# Antibody variants against the carrier domain of tyrocidine synthase 2

The target is the carrier domain of tyrocidine synthase 2 from Brevibacillus parabrevis.

Target sequence: APQTELEQLLAGIWADVLGIKQVGTQDNFFELGGDSIKAIQVSTRLNASGWTLAMKELFQYPTIEEAALRVIPNS

Starting antibody Fv, numbered sequentially along each chain: VH: QITLKESGPTLVKPTQTLTLTCTFSGFSLSDNNMLISWIRQPPGKALEWLASIFSDDHEHYNPSLKSRLTVTKDTSKNQVVLTMTNMDPVDTATYYCARLDDVDREYWGQGTLVTVSS VL: DIQMTQSPSSLSTSVGDRVTITCRASQDVSRNFAWYQQKPGKAPKLLIYDASHLASGVASRFSGSGSGTDFTFTISSLQPEDVATYFCQQSNAGVPTFGQGTKLEIK

Backbone model:
């Protein structure tokens, strides 16, 4: 289960983008049906919320608990 | 208008390295949230994805061809470059570059036929 | 690699007819599925994404359905400008693969 505000934000965005009810923090974005197009949608929604996650970080760290450690505030 | 155009040699000898350039018009490669892909189509056969590069320079390669492929981005020239080593006659295909900004819209170049023959 | 089996390989039918093309993925691809149109000498054009959504600017006579492994593409009333080859594509897990295509002709 998501533990932090950032983990909760990411889980909500992933669930919406992937069209599923909920996402666990150890679930892999690409194994849940994510792809390069949906990765762009995640980035866009995250930017709208004031946060940035580089695409290379999402591909390298594809779980919420990993990705949340790579999210930074928008410049 | 957004356009993409592939350029490079149309005839390559076996074992040579192919270098193809995709030149963009109507936008800047410094813009966020884009994916540029290289896809090829052998005559009469299915499309095959080769490689992609994201706006943040993350590179993603077809695993079956990864050892032969390099994709790079030159923002100052508004270009993405594909390099494919050790060409073989089976690599004869039309090579396309394409841009994906959103799930519902794609922009494709016209394609360039590359023939690999002695 | 996820293999795509597309059927039929070719189809000849009349203007106004309903056209149905099917595609099967070798593994579950969820809704990460698209349909493309390609005319001779031209780049592919995206028609359907996410299995059932029309791409921007695509006529409403085109539709798609399916999830998992079995997908269907339909043209409700064939028009002369629809003569083309149609491809299915899966993009699950970021390694896209394409069907061999269905060549559609008018009698």

All structures and binding effects here are computed predictions, not measurements.

## Step 1: heavy-chain N33D/L100I/V103Y and light-chain A93R

Q: The starting design has no reliable pose, so its contacts are unknown. How does the variant with heavy-chain N33D/L100I/V103Y and light-chain A93R stack up against it on binding?

A: Roughly level, as predicted. The variant cannot be placed reliably either, and the start remains the best design so far.

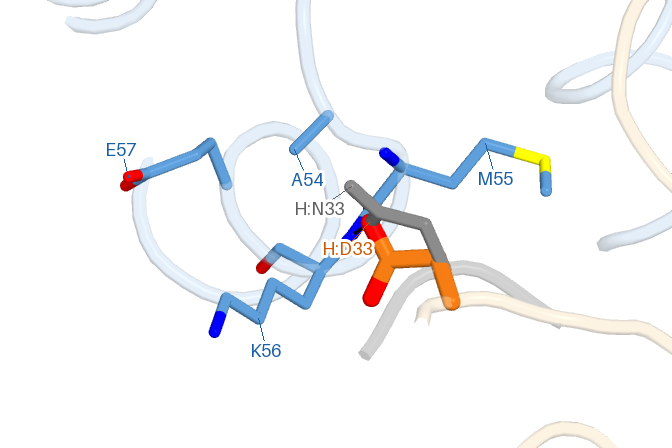
Heavy-chain N33D near target A54, M55, K56 and E57, with the old binder laid onto the new pose, the old side chain gray, the new one orange and target residues blue. Throughout, dashed lines are the polar contacts of just the one model drawn; some don't hold up in repeat predictions, and the text doesn't count them.

## Step 2: heavy-chain N33D

Q: Is the interaction with the target likely to be reinforced by heavy-chain N33D alone, in CDR-H1?

A: No, it is predicted to stay about as it is. Trading an amide for a similarly sized acid leaves the pose unresolved, and the swap is dropped.

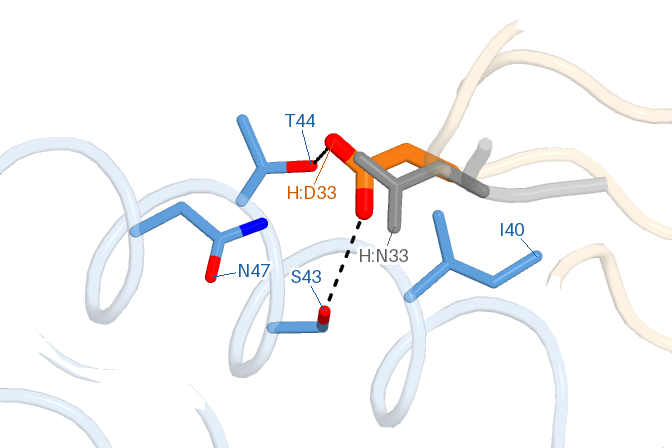
Heavy-chain N33D beside target I40, S43, T44 and N47.

## Step 3: light-chain A93P

Q: Can light-chain A93P, in CDR-L3, be regarded as beneficial for engaging the target?

A: No, it is modelled as inconsequential. Proline restricts a loop's backbone, but no dependable pose emerges, and the start stays.

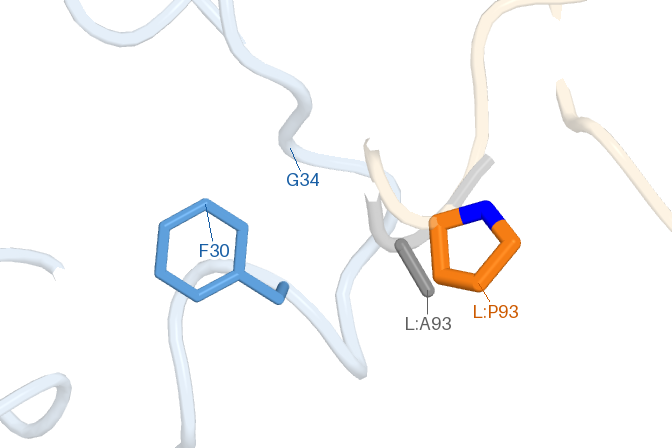
Light-chain A93P beside target F30 and G34.

## Step 4: heavy-chain V103P

Q: How does the variant with heavy-chain V103P, in CDR-H3, bind compared with the best design so far?

A: It is predicted to bind more weakly and is set aside. Proline may constrain the loop unfavorably, though there are no trustworthy contacts to confirm this.

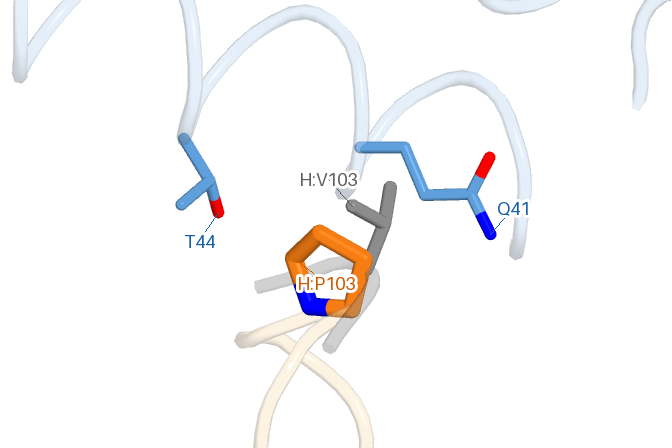
Heavy-chain V103P near target Q41 and T44, with the old binder laid onto the new pose.

## Step 5: heavy-chain D56M

Q: Would heavy-chain D56M, in CDR-H2, disrupt binding?

A: Yes, predicted binding suffers, so the aspartate stays. Methionine may forfeit a useful polar interaction, but both poses are too uncertain to say.

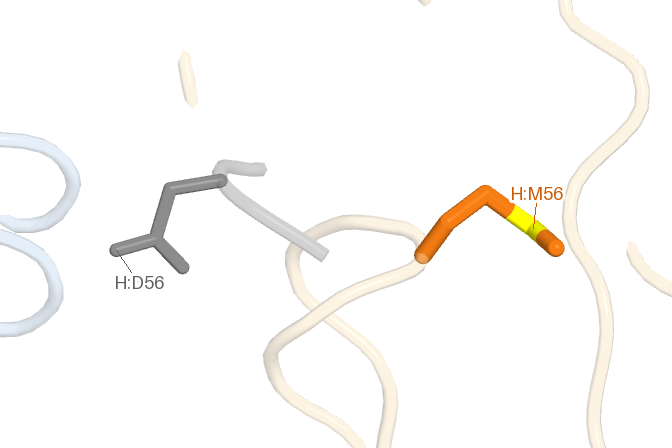
Heavy-chain D56M, with the old binder laid onto the new pose and no target residue close enough to draw.

## Step 6: heavy-chain N33Y/F54L and light-chain N32G

Q: Does heavy-chain N33Y/F54L with light-chain N32G reduce affinity for the target?

A: Yes, it reduces predicted affinity, and the start is kept. With three loops changed and no settled pose, no single swap can be blamed.

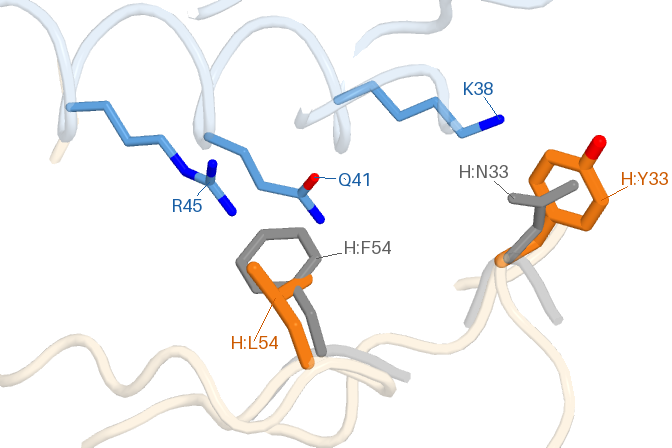
Heavy-chain N33Y/F54L near target K38, Q41 and R45, with the old binder laid onto the new pose.

## Step 7: heavy-chain F54H and light-chain A93L/G94S

Q: How does heavy-chain F54H with light-chain A93L/G94S stack up against the best design so far?

A: Probably behind it in predicted binding. The placement remains uncertain, so contacts offer no explanation, and none of the swaps is kept.

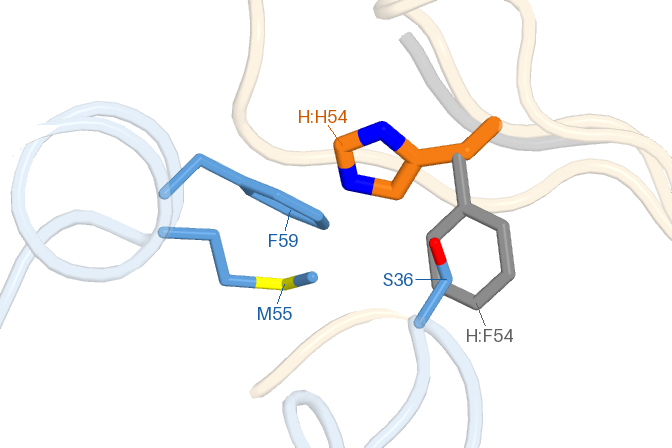
Heavy-chain F54H near target S36, M55 and F59, with the old binder laid onto the new pose.

## Step 8: heavy-chain H58F

Q: Heavy-chain H58 lies in CDR-H2, its partners unknown. Is the interaction likely to be reinforced by H58F?

A: Yes, it is predicted to be greatly reinforced, and this becomes the best design so far. The pose is now well defined, with the new ring against target M55, K56 and F59. Phenylalanine is less polar than histidine, which plausibly suits a helical patch offering a methionine, an aromatic ring and a lysine's hydrocarbon stem.

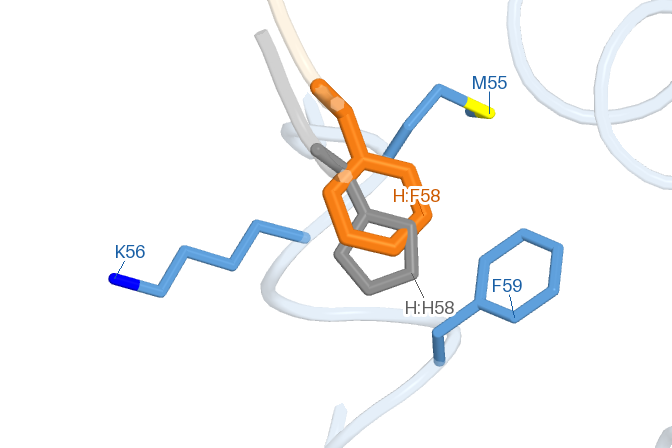
Heavy-chain H58F beside target M55, K56 and F59.

## Step 9: heavy-chain N33H/D102M and light-chain S91Q

Q: Heavy-chain N33 hydrogen-bonds to target S43, T44 and N47. Heavy-chain D102, in CDR-H3, rests on target I40 and Q41, with a backbone hydrogen bond to Q41 and another bond to T44. Light-chain S91 hydrogen-bonds to target D35. Can heavy-chain N33H/D102M with light-chain S91Q be regarded as beneficial?

A: No, the set is predicted to be detrimental and is dropped. The histidine keeps bonds to target S43 and N47, the methionine only grazes target I37, and the glutamine meets target D35 without a hydrogen bond. Lost polar contacts may contribute, but neighboring contacts shift too.

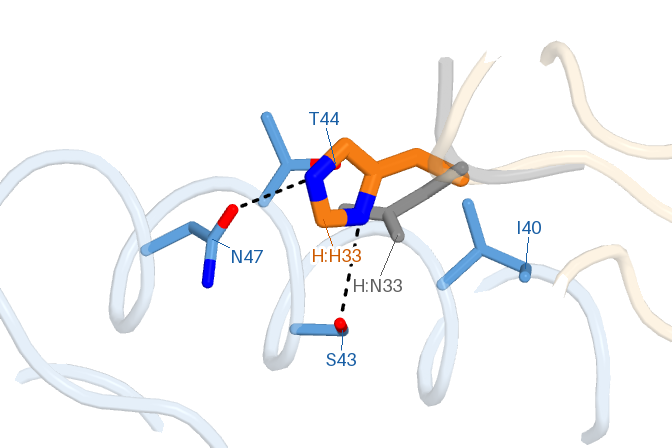
Heavy-chain N33H beside target I40, S43, T44 and N47.

## Step 10: heavy-chain N32L/M34F/D102I

Q: Heavy-chain N32 has no lasting target contact, heavy-chain M34 brushes target I40, and heavy-chain D102 engages target I40, Q41 and T44. How does the N32L/M34F/D102I variant bind compared with the best design so far?

A: It is expected to bind about equally and is not kept. The leucine and phenylalanine only skim target N47 and I40, respectively, and the isoleucine finds no steady partner. New packing by heavy-chain N33 and V103 may offset the aspartate's lost contacts.

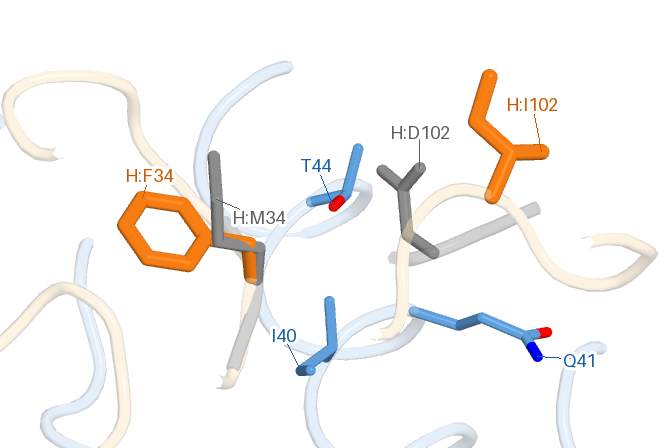
Heavy-chain M34F/D102I beside target I40, Q41 and T44.

## Step 11: heavy-chain N33D/D102I/D104Y and light-chain A93R

Q: Heavy-chain N33 and D102 have the contacts given in step 9, while heavy-chain D104 grazes target I37 and Q41. Light-chain A93 lies against target F30 and bonds backbone to backbone with target G34. Would heavy-chain N33D/D102I/D104Y with light-chain A93R disrupt binding?

A: No, predicted binding improves slightly, and all four swaps carry forward. The tyrosine hydrogen-bonds to target D35 and K38 and covers I37. The isoleucine retains the contacts with target I40 and Q41, the new aspartate holds only target T44, and the arginine preserves the alanine's contacts. Tyrosine's ring and hydroxyl may suit this mixed hydrophobic and charged patch, but its contribution is not isolated.

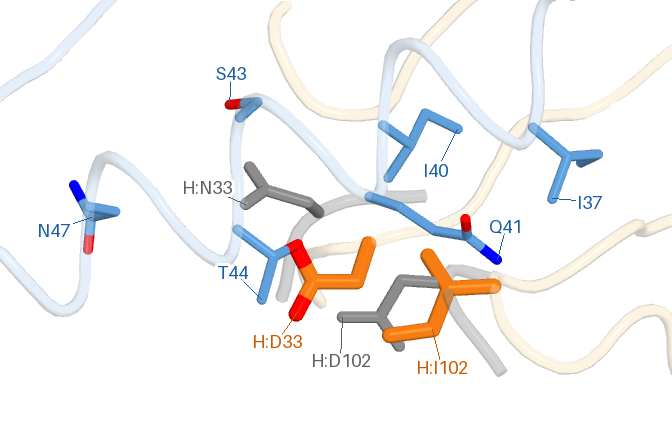
Heavy-chain N33D/D102I beside target I37, I40, Q41, S43, T44 and N47.

## Step 12: heavy-chain M34F

Q: Heavy-chain M34, in CDR-H1, scarcely reaches target I40. Does M34F reduce affinity?

A: No, computed affinity stays about the same, and the swap is not adopted here. The ring also just brushes target I40, suggesting a peripheral position, and some packing elsewhere disappears without evident cost.

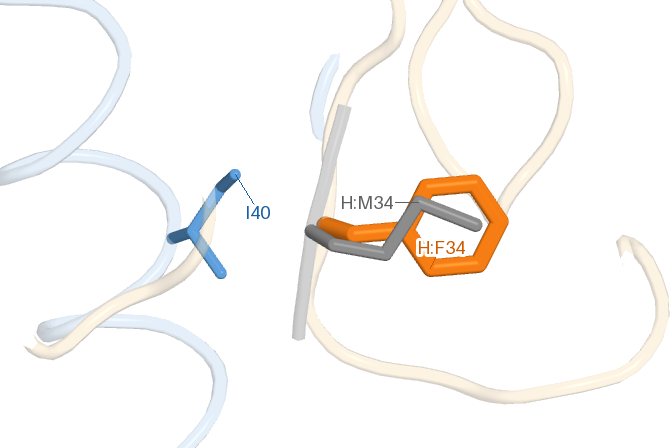
Heavy-chain M34F beside target I40.

## Step 13: light-chain R93Y

Q: Light-chain R93 rests on target F30 and shares a backbone hydrogen bond with target G34. How does R93Y stack up against the best design so far?

A: Roughly level in predicted binding, so arginine stays. Tyrosine still meets target F30 and hydrogen-bonds to N28, but the G34 bond goes, as do other light-chain bonds to target G33, D35 and K38. Gains and losses may cancel.

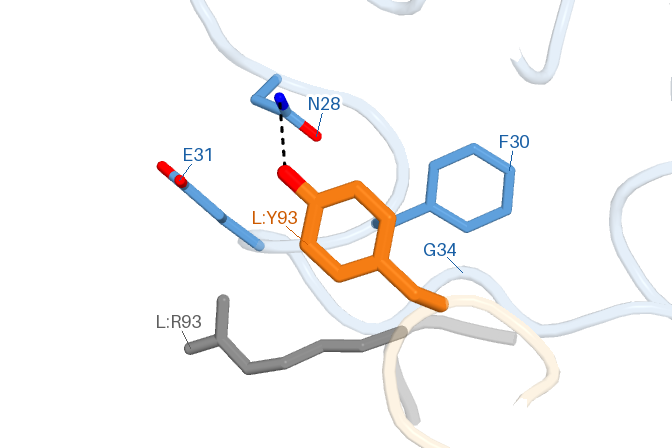
Light-chain R93Y beside target N28, F30, E31 and G34.

## Step 14: heavy-chain D56F/F58V and light-chain S91M

Q: Heavy-chain D56 touches target M55 and hydrogen-bonds to its backbone, heavy-chain F58 covers target M55, K56 and F59, and light-chain S91 bonds to target D35. Is the interaction likely to be reinforced by heavy-chain D56F/F58V with light-chain S91M?

A: No, it is predicted to be severely undermined, and the set is discarded. In a changed pose, the new phenylalanine takes over target M55, K56 and F59, the valine reaches only F59, and the methionine meets target I37 and Q41. Losing the ring favored in step 8 may matter, as may the missing hydrogen bonds.

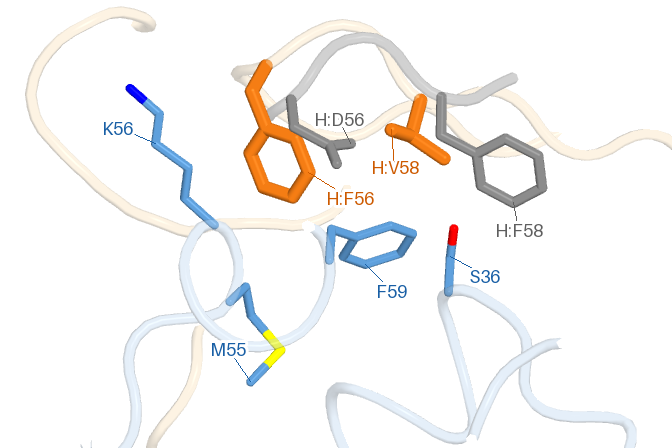
Heavy-chain D56F/F58V near target S36, M55, K56 and F59, with the old binder laid onto the new pose.

## Step 15: heavy-chain F54M

Q: Heavy-chain F54, in CDR-H2, nestles against target S36, I40, M55 and F59. Can F54M be regarded as beneficial for engaging the target?

A: No, it is modelled as highly detrimental, so phenylalanine stays. Methionine touches the same residues, although the pose changes, so the contacts alone do not explain the drop. A flat, rigid ring may brace this site better than a flexible chain.

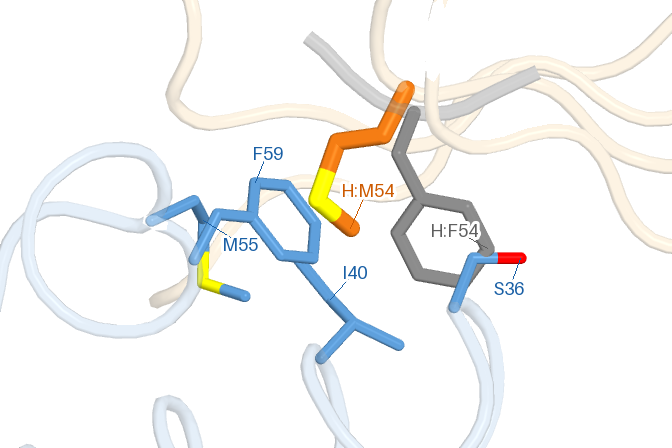
Heavy-chain F54M near target S36, I40, M55 and F59, with the old binder laid onto the new pose.

## Step 16: heavy-chain M34F/S55P/L100M

Q: Heavy-chain M34 skims target I40, heavy-chain S55 has no steady target partner, and heavy-chain L100 leans on target I37. How does the M34F/S55P/L100M variant bind compared with the best design so far?

A: It is predicted to bind slightly more tightly, and all three swaps carry forward. The proline sits against target I40, while the phenylalanine only brushes I40 and the new methionine grazes target I37. Heavy-chain D33 lets go of target T44. Since M34F alone makes little difference, proline's packing or stiffening of CDR-H2 is a plausible but unproven cause.

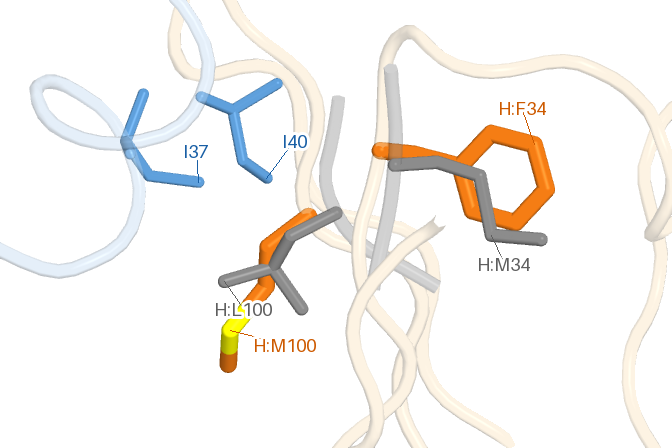
Heavy-chain M34F/L100M beside target I37 and I40.

## Step 17: heavy-chain F54I/H60V and light-chain N32Q/R93K

Q: Heavy-chain F54 contacts target S36, I40, M55 and F59, and heavy-chain H60 also meets F59. Light-chain N32 hydrogen-bonds to the backbone of target G33 and G34, while light-chain R93 touches target F30 and now forms a salt bridge with E31. Would heavy-chain F54I/H60V with light-chain N32Q/R93K disrupt binding?

A: Yes, predicted binding is badly disrupted, and the set is dropped. The isoleucine loses target S36, the valine makes no steady contact, the glutamine trades the target G34 bond for one to D35, and the lysine lacks the salt bridge. Removing the heavy-chain F54 ring may again be costly, but the effects cannot be separated.

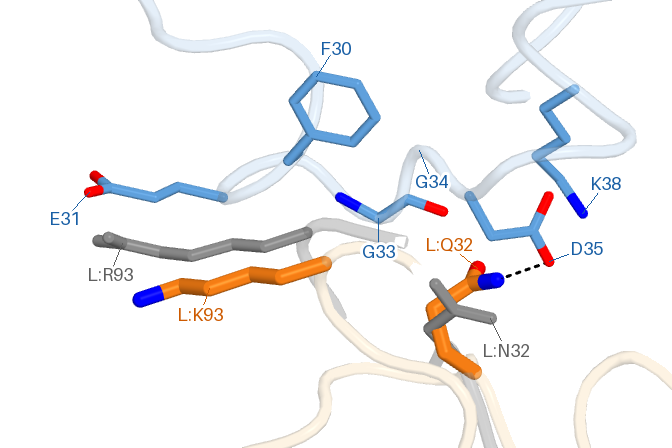
Light-chain N32Q/R93K beside target F30, E31, G33, G34, D35 and K38.

## The final design and what the target favors

The best design overall comes from step 16. It carries heavy-chain N33D/M34F/S55P/H58F/L100M/D102I/D104Y and light-chain A93R, has a confidently modelled interface, and is predicted to bind far better than the start.

Final sequence: VH: QITLKESGPTLVKPTQTLTLTCTFSGFSLSDNDFLISWIRQPPGKALEWLASIFPDDFEHYNPSLKSRLTVTKDTSKNQVVLTMTNMDPVDTATYYCARMDIVYREYWGQGTLVTVSS VL: DIQMTQSPSSLSTSVGDRVTITCRASQDVSRNFAWYQQKPGKAPKLLIYDASHLASGVASRFSGSGSGTDFTFTISSLQPEDVATYFCQQSNRGVPTFGQGTKLEIK

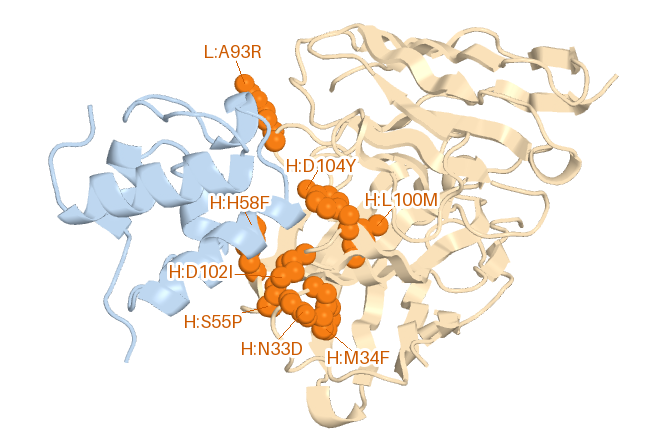
The final complex, with the target pale blue, the binder pale orange and side chains that differ from the start as orange spheres.

The predictions most clearly favor phenylalanines at heavy-chain positions 54 and 58, against target M55 and F59; a single swap supports each. Beside them, heavy-chain D56 supplies a hydrogen bond to the target backbone, and heavy-chain H60 adds packing.

More tentatively, they favor hydrophobic heavy-chain L35, P55 and I102 around target I40, and heavy-chain Y104 spanning target D35, I37 and K38. The light chain adds polar partners: its N32 bonds to the target's G33 and G34 backbone, and its D50 and R93 pair with target K38 and E31, respectively, although D50 also lies near the like-charged target D35. Heavy-chain position 34 and light-chain position 93 tolerate some variety.

The predictions argue against replacing either key phenylalanine, even with another hydrophobic residue, and against heavy-chain V103P or D56M, at least in the starting design. Larger side chains at light-chain S91 also deserve caution, though they appear only alongside other swaps.